The target is a DUF1659 domain-containing protein from Bacilli, and the binder is an antibody Fv with a heavy chain (HC) and a light chain (LC), each numbered sequentially.

Target: MANVDFKEAVVRLTYDAGLTQDGKMIKKAKTYRNVKQTATADQLSELTGILSSFSSFPIIAAEKIETGNIQN

Starting design: VH: EVQLVESGGGLVQPGGSLRLSCAASGFTFSVISFHWVRQAPGQGLEWVAYIIVLIDEKSYADSVKGRFTISADTSKNTAYLQMNSLRAEDTAVYYCARLEGKPEDRFSYIFIKYWGQGTLVTVSS VL: DIQMTQSPSSLSASVGDRVTITCRASQSLYYRFAWYQQKPGKAPKLLIYSASTLQSGVPSRFSGSRSGTDFTLTISSLQPEDFATYYCQQGSYESPTYTFGQGTKVEIK

Here is the predicted structure of the unmutated complex.
Amino acid sequence: MANVDFKEAVVRLTYDAGLTQDGKMIKKAKTYRNVKQTATADQLSELTGILSSFSSFPIIAAEKIETGNIQN
Amino acid sequence: EVQLVESGGGLVQPGGSLRLSCAASGFTFSVISFHWVRQAPGQGLEWVAYIIVLIDEKSYADSVKGRFTISADTSKNTAYLQMNSLRAEDTAVYYCARLEGKPEDRFSYIFIKYWGQGTLVTVSS
Amino acid sequence: DIQMTQSPSSLSASVGDRVTITCRASQSLYYRFAWYQQKPGKAPKLLIYSASTLQSGVPSRFSGSRSGTDFTLTISSLQPEDFATYYCQQGSYESPTYTFGQGTKVEIK
């Protein structure tokens, strides 16, 4: 019987790092790996707050990215 | 009610080891980070270490790097501070501490709102 | 590494006095700055976070301000319960470390 088993979850934060000469937004991203599978939405929201506080740039996006192993 | 309760303090000889515990209770969901802050008798506050449990992110003050290890058990909502190679200057009250922030103010996430009662560690012959 | 210089180290004041305590950071912190009050035998208590935001339940006689790298805690009219030691605190955004000022002991005159 096939399964999809948890492999990894990461949180990716995207920041507004200012403007180019042409006035376009510069986006910078930072990824934090090894996010626990059991993390709730409230915990991820608090995590995002803590991690975004490490940057001088304002946050514009936070994403949870989860990957699974396909097993037989 | 929100509580942080430290335990494990005591008298230990120089070069010895001690393990502190910090149990969290009364939060609406599991605590994702813990801090240790210490205060030597008659002295100011010194940050010691933190852990962000969800990603196992750890940080230590230079004064304790290589001697202290922070860890956590998410099933028990408890953090630990393993203190090895203790020195007289490690004598202090050790506070467990937690941040709490608000989504609308990201800077609010870096300040310590909750403090335990402290546990005394005395390193003396 | 950010250094915090808190001044004065102690002061004597009377009930009703206006008290000002200053912390200077060695580099810009923006709003990564807080003030704590500690009474003998007690854990510290958060007074002001994000440089100037009053924590819930803290009397309005406490205020915080920032001018560049200088941060100021003001008690507009000192009360008997305000005799305590005050600490400033910052959080680094390059290394998530936390540094406290040396403390200011406010004593009755």

Every structure and every binding effect described here is computed, and none has been measured.

## Step 1: HC I52P

We begin with one replacement in CDR-H2, I52P. In the template, which for now is the starting design, HC I52 makes only loose contact with the target's L47, I50, L51 and F54. The new version scores below the template, so I52 stays. HC P52 keeps just a light touch on target L47, while HC E57 now packs against target Y32. Proline is the smaller side chain, and it probably gives up too much greasy surface here.

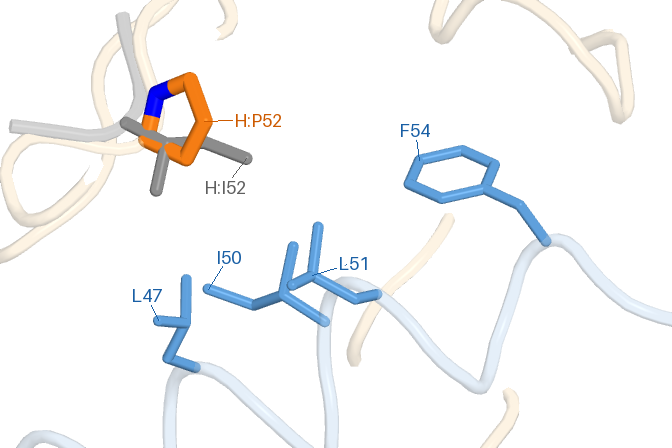
HC I52P, with the old side chain in gray, the new one in orange, and target residues L47, I50, L51 and F54 in blue. The close-ups each come from a single predicted structure, whose polar contacts are dashed; the text follows the consensus of the predictions, so the two can differ.

## Step 2: HC I32R + HC L54Y + LC Y93S

Three replacements go in together. HC I32, in CDR-H1, packs on target Q43, E46, L47 and I50. HC L54, in CDR-H2, shares a backbone-to-backbone hydrogen bond with target K36 and packs on A39, Q43 and L47. LC Y93, in CDR-L3, packs on target S55 and S56. Computed binding goes down, and the template is unchanged. HC R32 finds no lasting contact, though its neighbor V31 now packs on target Q43, E46 and L47. HC Y54 moves its packing to V35, K36 and A39, and LC S93 hydrogen-bonds to S56. A charged arginine probably fits poorly where isoleucine met L47 and I50, but the three changes can't be separated.

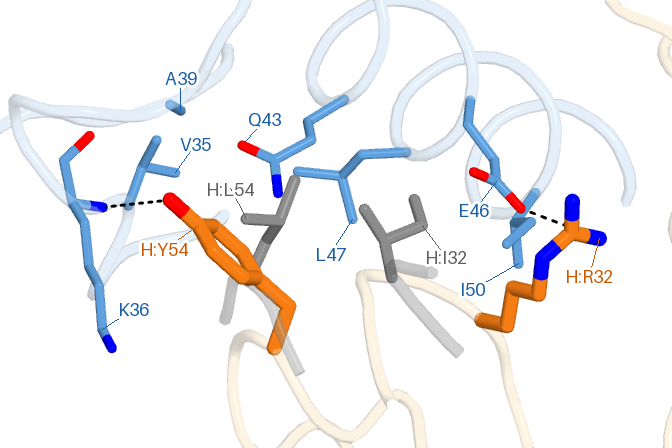
HC I32R and L54Y, near target residues V35, K36, A39, Q43, E46, L47 and I50.

## Step 3: HC I32L + HC I55L + LC R32I

HC I32 is replaced again, this time by leucine. HC I55, in CDR-H2, packs on target Y32, V35, L47 and L51, and it becomes leucine too. LC R32, in CDR-L1, hydrogen-bonds to the backbone of target S53 and S55, and it becomes isoleucine. This trio scores far below the template, which carries on as before. The model doesn't settle on a trustworthy placement, so there are no new contacts to read and no cause to assign.

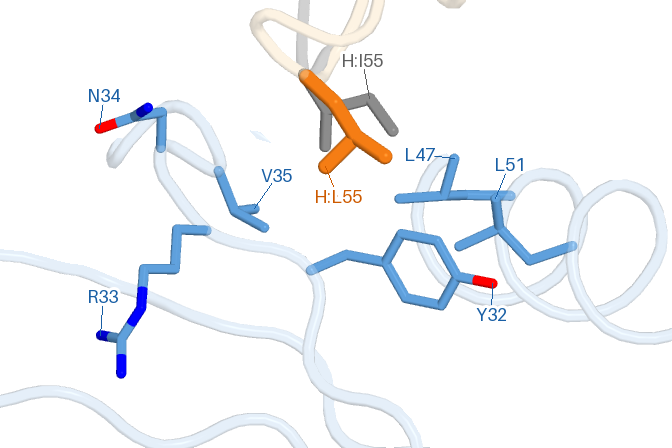
HC I55L, with target residues Y32, R33, N34, V35, L47 and L51.

## Step 4: HC L54S + HC I110T + LC Y93H

HC L54 and LC Y93 come up again, with the contacts already described. The newcomer is HC I110, in CDR-H3, which packs on target S53. With all three replaced, computed binding drops and the template holds. HC S54 keeps the backbone hydrogen bond to K36 but loses its packing on A39, Q43 and L47. HC T110 still packs on S53, and LC H93 sits loosely by F54 and S56. The small, polar serine at 54 may be part of the problem, though this step can't isolate it.

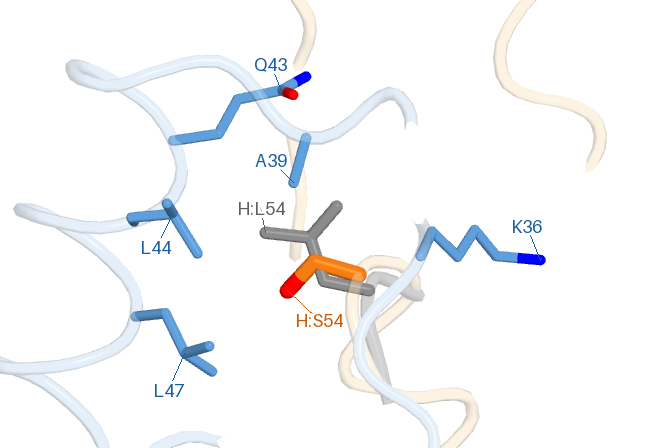
HC L54S, beside target residues K36, A39, Q43, L44 and L47.

## Step 5: HC R98F + HC Y109F + LC Y93L

Two of these sit in CDR-H3: HC R98 forms a salt bridge with target E46, and HC Y109 packs on E46, G49 and I50. LC Y93 now becomes leucine. The result scores below the template, so none of the three is kept. HC F109 holds all of tyrosine's packing, LC L93 rests lightly on F54, S55 and S56, and HC F98 has no steady contact. Phenylalanine carries no charge to pair with E46, which likely contributes to the loss.

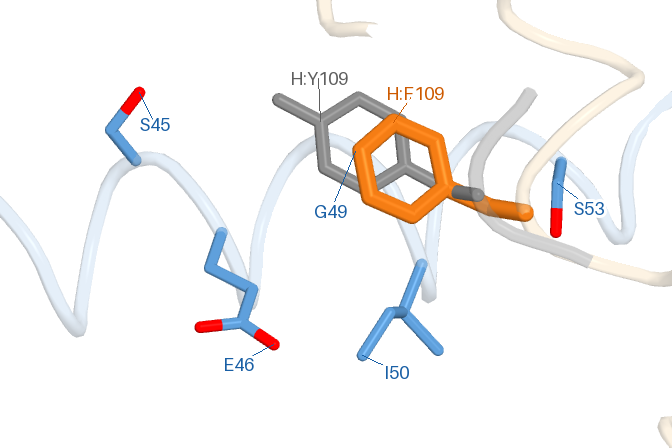
HC Y109F, with target residues S45, E46, G49, I50 and S53.

## Step 6: HC I32H

Here HC I32, packed on target Q43, E46, L47 and I50, is replaced alone, by histidine. Computed binding goes down, and isoleucine remains. HC H32 gains a hydrogen bond to E46, HC S30 gains one to Q43, and HC V31 packs on Q43 and E46. Against that, HC L54 loses its backbone hydrogen bond with K36. The new polar contacts apparently don't repay the lost packing on L47 and I50.

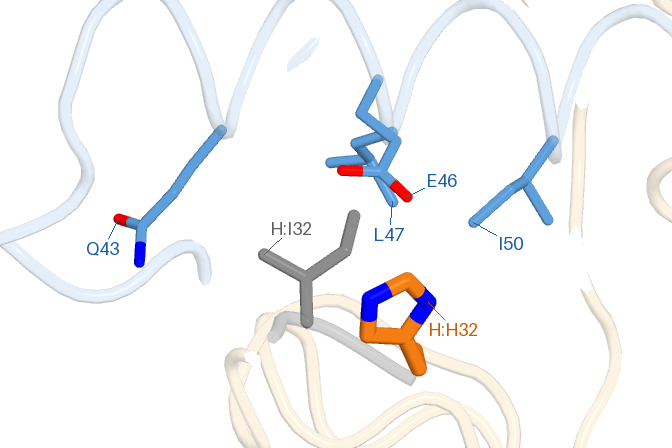
HC I32H, facing target residues Q43, E46, L47 and I50.

## Step 7: HC Y109L + LC R32S + LC Y93I

HC Y109 packs on target E46, G49 and I50, LC R32 hydrogen-bonds to the backbone of S53 and S55, and LC Y93 packs on S55 and S56. Replaced together, they score below the template, which stays put. HC L109 now packs on S53 instead, LC S32 only grazes S53, and LC I93 keeps S55 alone. Serine is probably too short to do arginine's work, but the step doesn't say which change costs most.

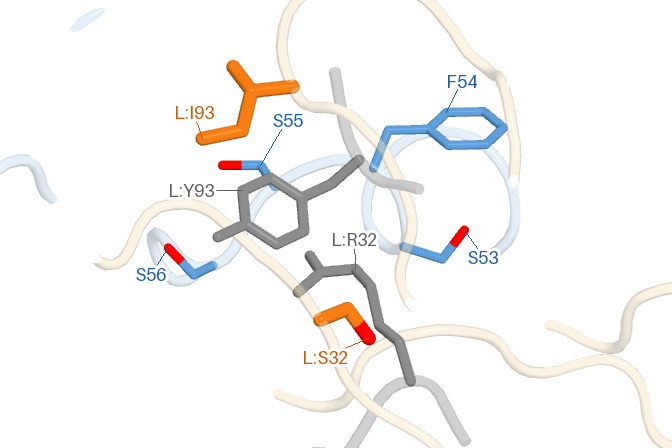
LC R32S and Y93I, around target residues S53, F54, S55 and S56.

## Step 8: HC I110S

HC I110 packs on target S53, and serine now takes its place with nothing else altered. This one scores above the template and becomes the new template, so S110 is carried forward. Oddly, HC S110 touches S53 less than isoleucine did, so the contacts don't explain the gain. One possible reading is that a small polar side chain is more at ease beside a polar serine.

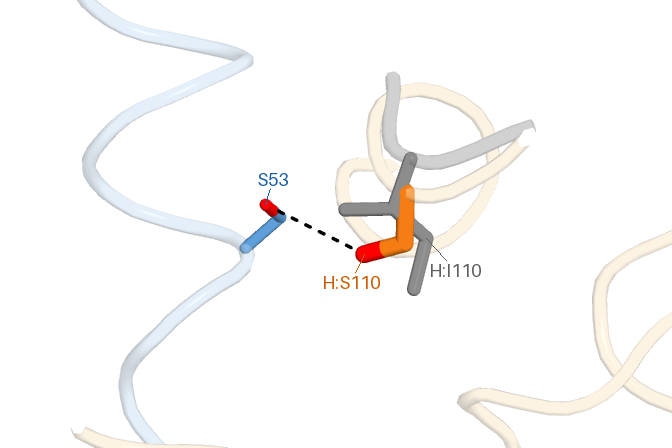
HC I110S, next to target residue S53.

## Step 9: HC L54E

With S110 in place, we return to HC L54, with its backbone hydrogen bond to target K36 and its packing on A39, Q43 and L47. Glutamate replaces it, alone. Computed binding falls, and L54 stays. HC E54 packs on K36 but loses the backbone hydrogen bond and the other packing, while LC E94 picks up a hydrogen bond to S56. Placing a negative charge near lysine does not seem to make up for the lost greasy contact.

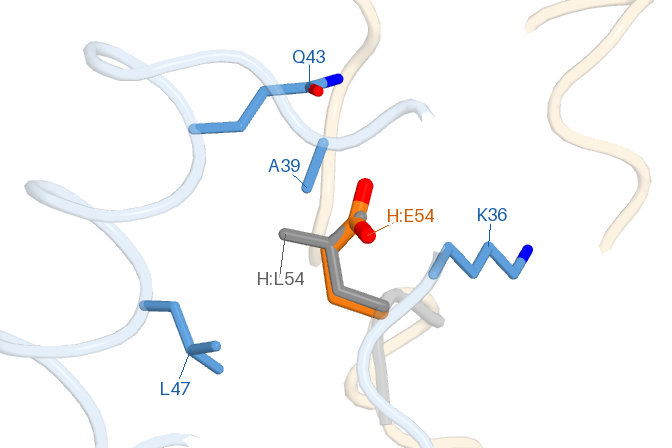
HC L54E, with target residues K36, A39, Q43 and L47.

## Step 10: HC I32M + HC Y109I + HC S110T

HC I32 keeps its four partners in the template, HC Y109 packs on target G49 and I50, and HC S110 lightly touches S53. All three change, and the design scores below the template. The whole pose shifts: M32 and T110 have no steady contact, and I109 packs on S53. HC V31 gains packing on Q43, E46 and L47, but HC R106 loses hydrogen bonds to the backbone of S55 and S56, and LC E94 loses one with F54. With so much moving, no single replacement can be blamed.

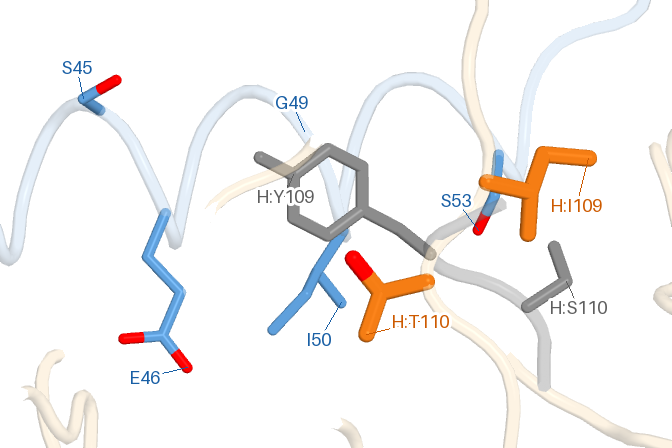
HC Y109I and S110T, near target residues S45, E46, G49, I50 and S53.

## Step 11: HC L54M + HC I55S + HC F107S

HC L54 and I55 both pack on the target's greasy patch around L47, while HC F107, in CDR-H3, has no steady contact. Once they are replaced, computed binding goes down, and the template survives. HC M54 packs on K36, A39 and L47 without the backbone hydrogen bond. HC S55 only brushes R33, N34 and L47, S107 touches nothing steadily, and HC R106 loses its hydrogen bond to the S56 backbone. Serine at 55 is likely too small and polar to replace isoleucine's packing.

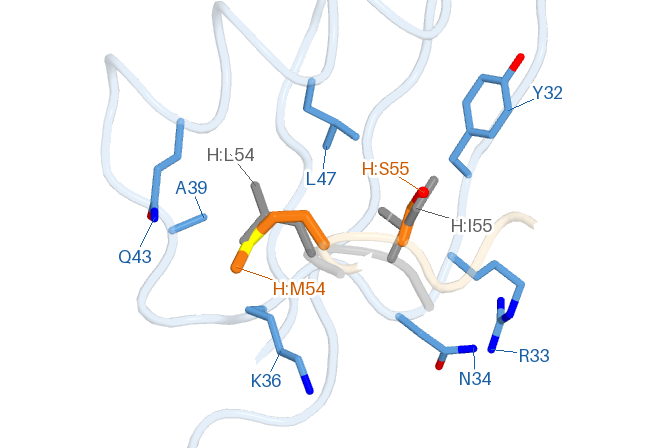
HC L54M and I55S, with target residues Y32, R33, N34, K36, A39, Q43 and L47.

## Step 12: HC R98Y

HC R98, in its salt bridge with target E46, is replaced by tyrosine on its own. It scores below the template, so arginine stays. HC Y98 still hydrogen-bonds to E46, and LC E94 gains a hydrogen bond to S56. Meanwhile HC F29 stops packing on D42, and HC R106 loses the S56 backbone. A neutral tyrosine can't offer the positive charge that E46 probably favors.

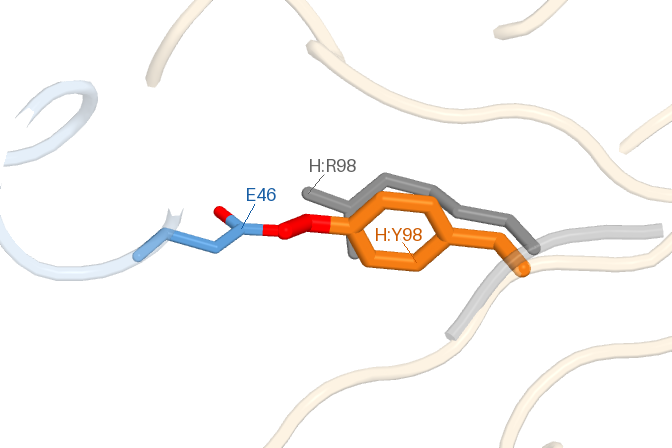
HC R98Y, opposite target residue E46.

## Step 13: HC L54F + HC R98H + HC R106K

HC L54 and R98 return with their usual contacts, joined by HC R106, which hydrogen-bonds to the backbone of target S52, S55, S56 and F57. The trio brings computed binding down, and the template is kept. HC F54 holds the backbone hydrogen bond and packs on K36 and Q43. HC H98 is only loosely near E46, and HC K106 makes only light contact with S53, S55, F57 and P58. Lysine keeps the positive charge at 106 but not the hydrogen bonds, a likely part of the loss.

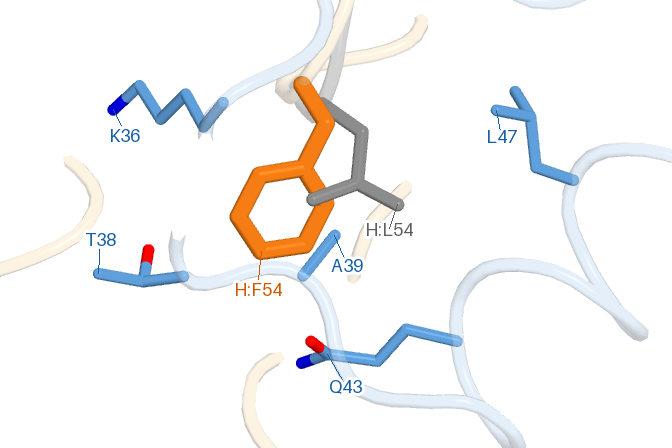
HC L54F, among target residues K36, T38, A39, Q43 and L47.

## Step 14: HC L54A + HC R106N + LC R32N

The same HC L54 and R106 are replaced again, together with LC R32, which hydrogen-bonds to the backbone of target S53 and S55. This combination scores far below the template. The pose shifts. HC A54 keeps only the backbone hydrogen bond, HC N106 merely grazes I59, and LC N32 retains both of arginine's hydrogen bonds. LC Y98 gains F54, but HC I32 and Y109 lose I50, and Y109 also loses G49. Two shortened HC side chains may explain some of the fall, though their shares are unknown.

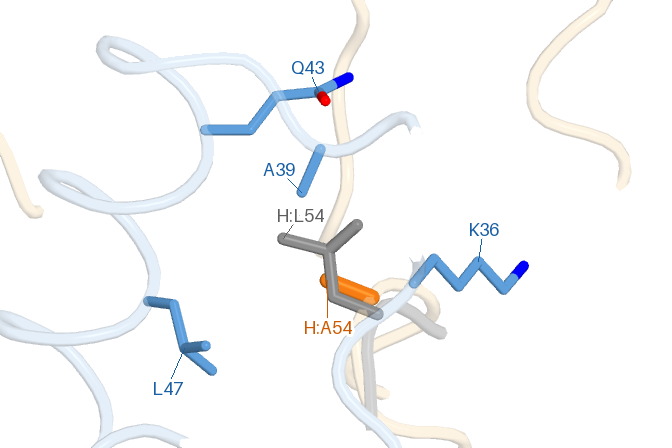
HC L54A, with target residues K36, A39, Q43 and L47.

## Step 15: HC I32L + HC Y109T + LC P96F

HC I32 and Y109 are joined by LC P96, in CDR-L3, which packs on target F54. Computed binding goes down sharply, and all three revert. HC L32 keeps Q43, E46 and L47 but not I50. HC T109 packs on G49 and hydrogen-bonds to its backbone, also without I50. LC F96 reaches L51 as well as F54, and LC R32 and Y98 pack on F54, while HC R106 loses the S56 backbone. The contacts are mixed and don't account for so large a drop.

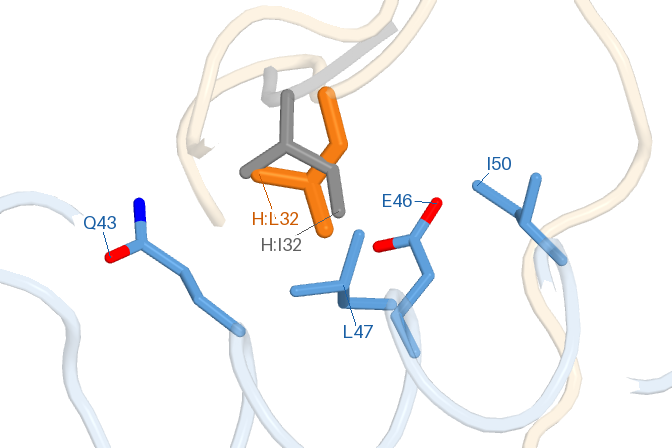
HC I32L, by target residues Q43, E46, L47 and I50.

## Step 16: HC S30T + HC V53D + HC P103Y

HC S30 makes a hydrogen bond to target Q43 through its own backbone, HC V53 lightly touches K36, and HC P103 has no steady contact. Replaced together, they score above the template, and all three join S110 in the new one. HC T30 now only skims Q43, Y103 still touches nothing steadily, and D53 forms a salt bridge with K36. Packing also appears from HC L54 to L44, HC F107 to S53 and LC Y31 to S55, while LC R32 loses its hydrogen bond to S53. The opposite charges at D53 and K36 are the likeliest help, but no step tests D53 alone.

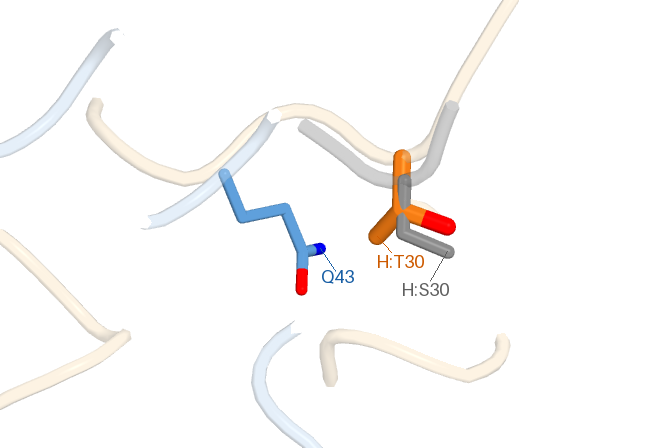
HC S30T, near target residue Q43.

## Step 17: LC R32K

In the current template, LC R32 packs on target F54, and lysine now replaces it alone. It scores below the template, so arginine is retained. LC K32 still packs on F54 and even gains a hydrogen bond to the S53 backbone, but HC I52 stops packing on I50. The local contacts don't explain the loss.

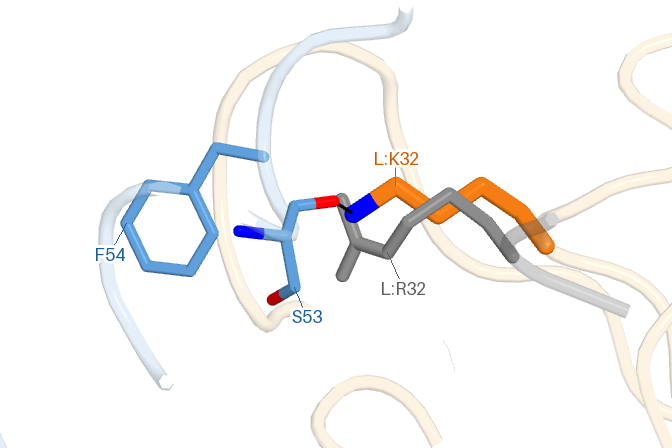
LC R32K, beside target residues S53 and F54.

## The final design

The best design overall is the template from step 16, carrying HC S30T, V53D, P103Y and I110S. It scores far above the starting design, though its modelled interface earns only moderate confidence.

Final design: VH: EVQLVESGGGLVQPGGSLRLSCAASGFTFTVISFHWVRQAPGQGLEWVAYIIDLIDEKSYADSVKGRFTISADTSKNTAYLQMNSLRAEDTAVYYCARLEGKYEDRFSYSFIKYWGQGTLVTVSS VL: DIQMTQSPSSLSASVGDRVTITCRASQSLYYRFAWYQQKPGKAPKLLIYSASTLQSGVPSRFSGSRSGTDFTLTISSLQPEDFATYYCQQGSYESPTYTFGQGTKVEIK

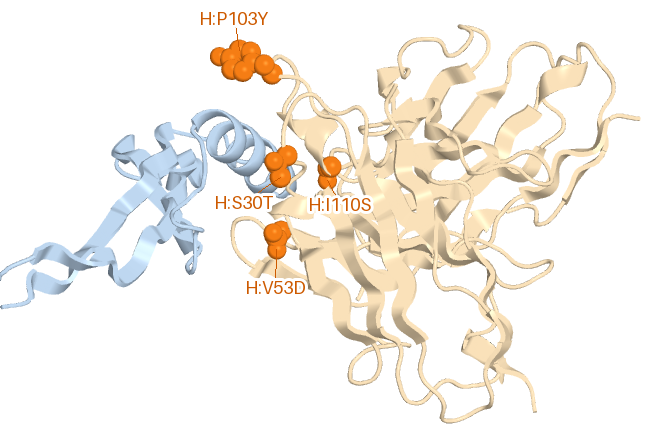
The whole final complex, with the target in pale blue, the binder in pale orange, and the side chains that differ from the start as orange spheres.

## What this target wants from a binder

The predictions favor a greasy core on the heavy chain. I32, L54 and I55 surround target L47, and every replacement tried there scores lower. Only I32H and L54E were tested alone, so the rest is suggestive. I52 also belongs here, and proline does not suit it.

Around that core, charge matters. R98 should stay positive to face target E46: tyrosine alone loses ground despite its hydrogen bond. An acid at HC 53 looks promising opposite K36, yet glutamate at neighboring 54 costs more than it brings, so the position of the charge counts.

Near the target's S52 to F57 stretch, long arginines are favored. Lysine fails alone at LC 32, and both R106 replacements fail in company. Aromatic Y109 and LC Y93 also look worth keeping, though their replacements were never isolated. At HC 110, beside S53, small serine is preferred to isoleucine.

What to avoid, then, is polar or shortened side chains in the core, loss of charge at R98, and trust in any single new hydrogen bond to pay for lost packing.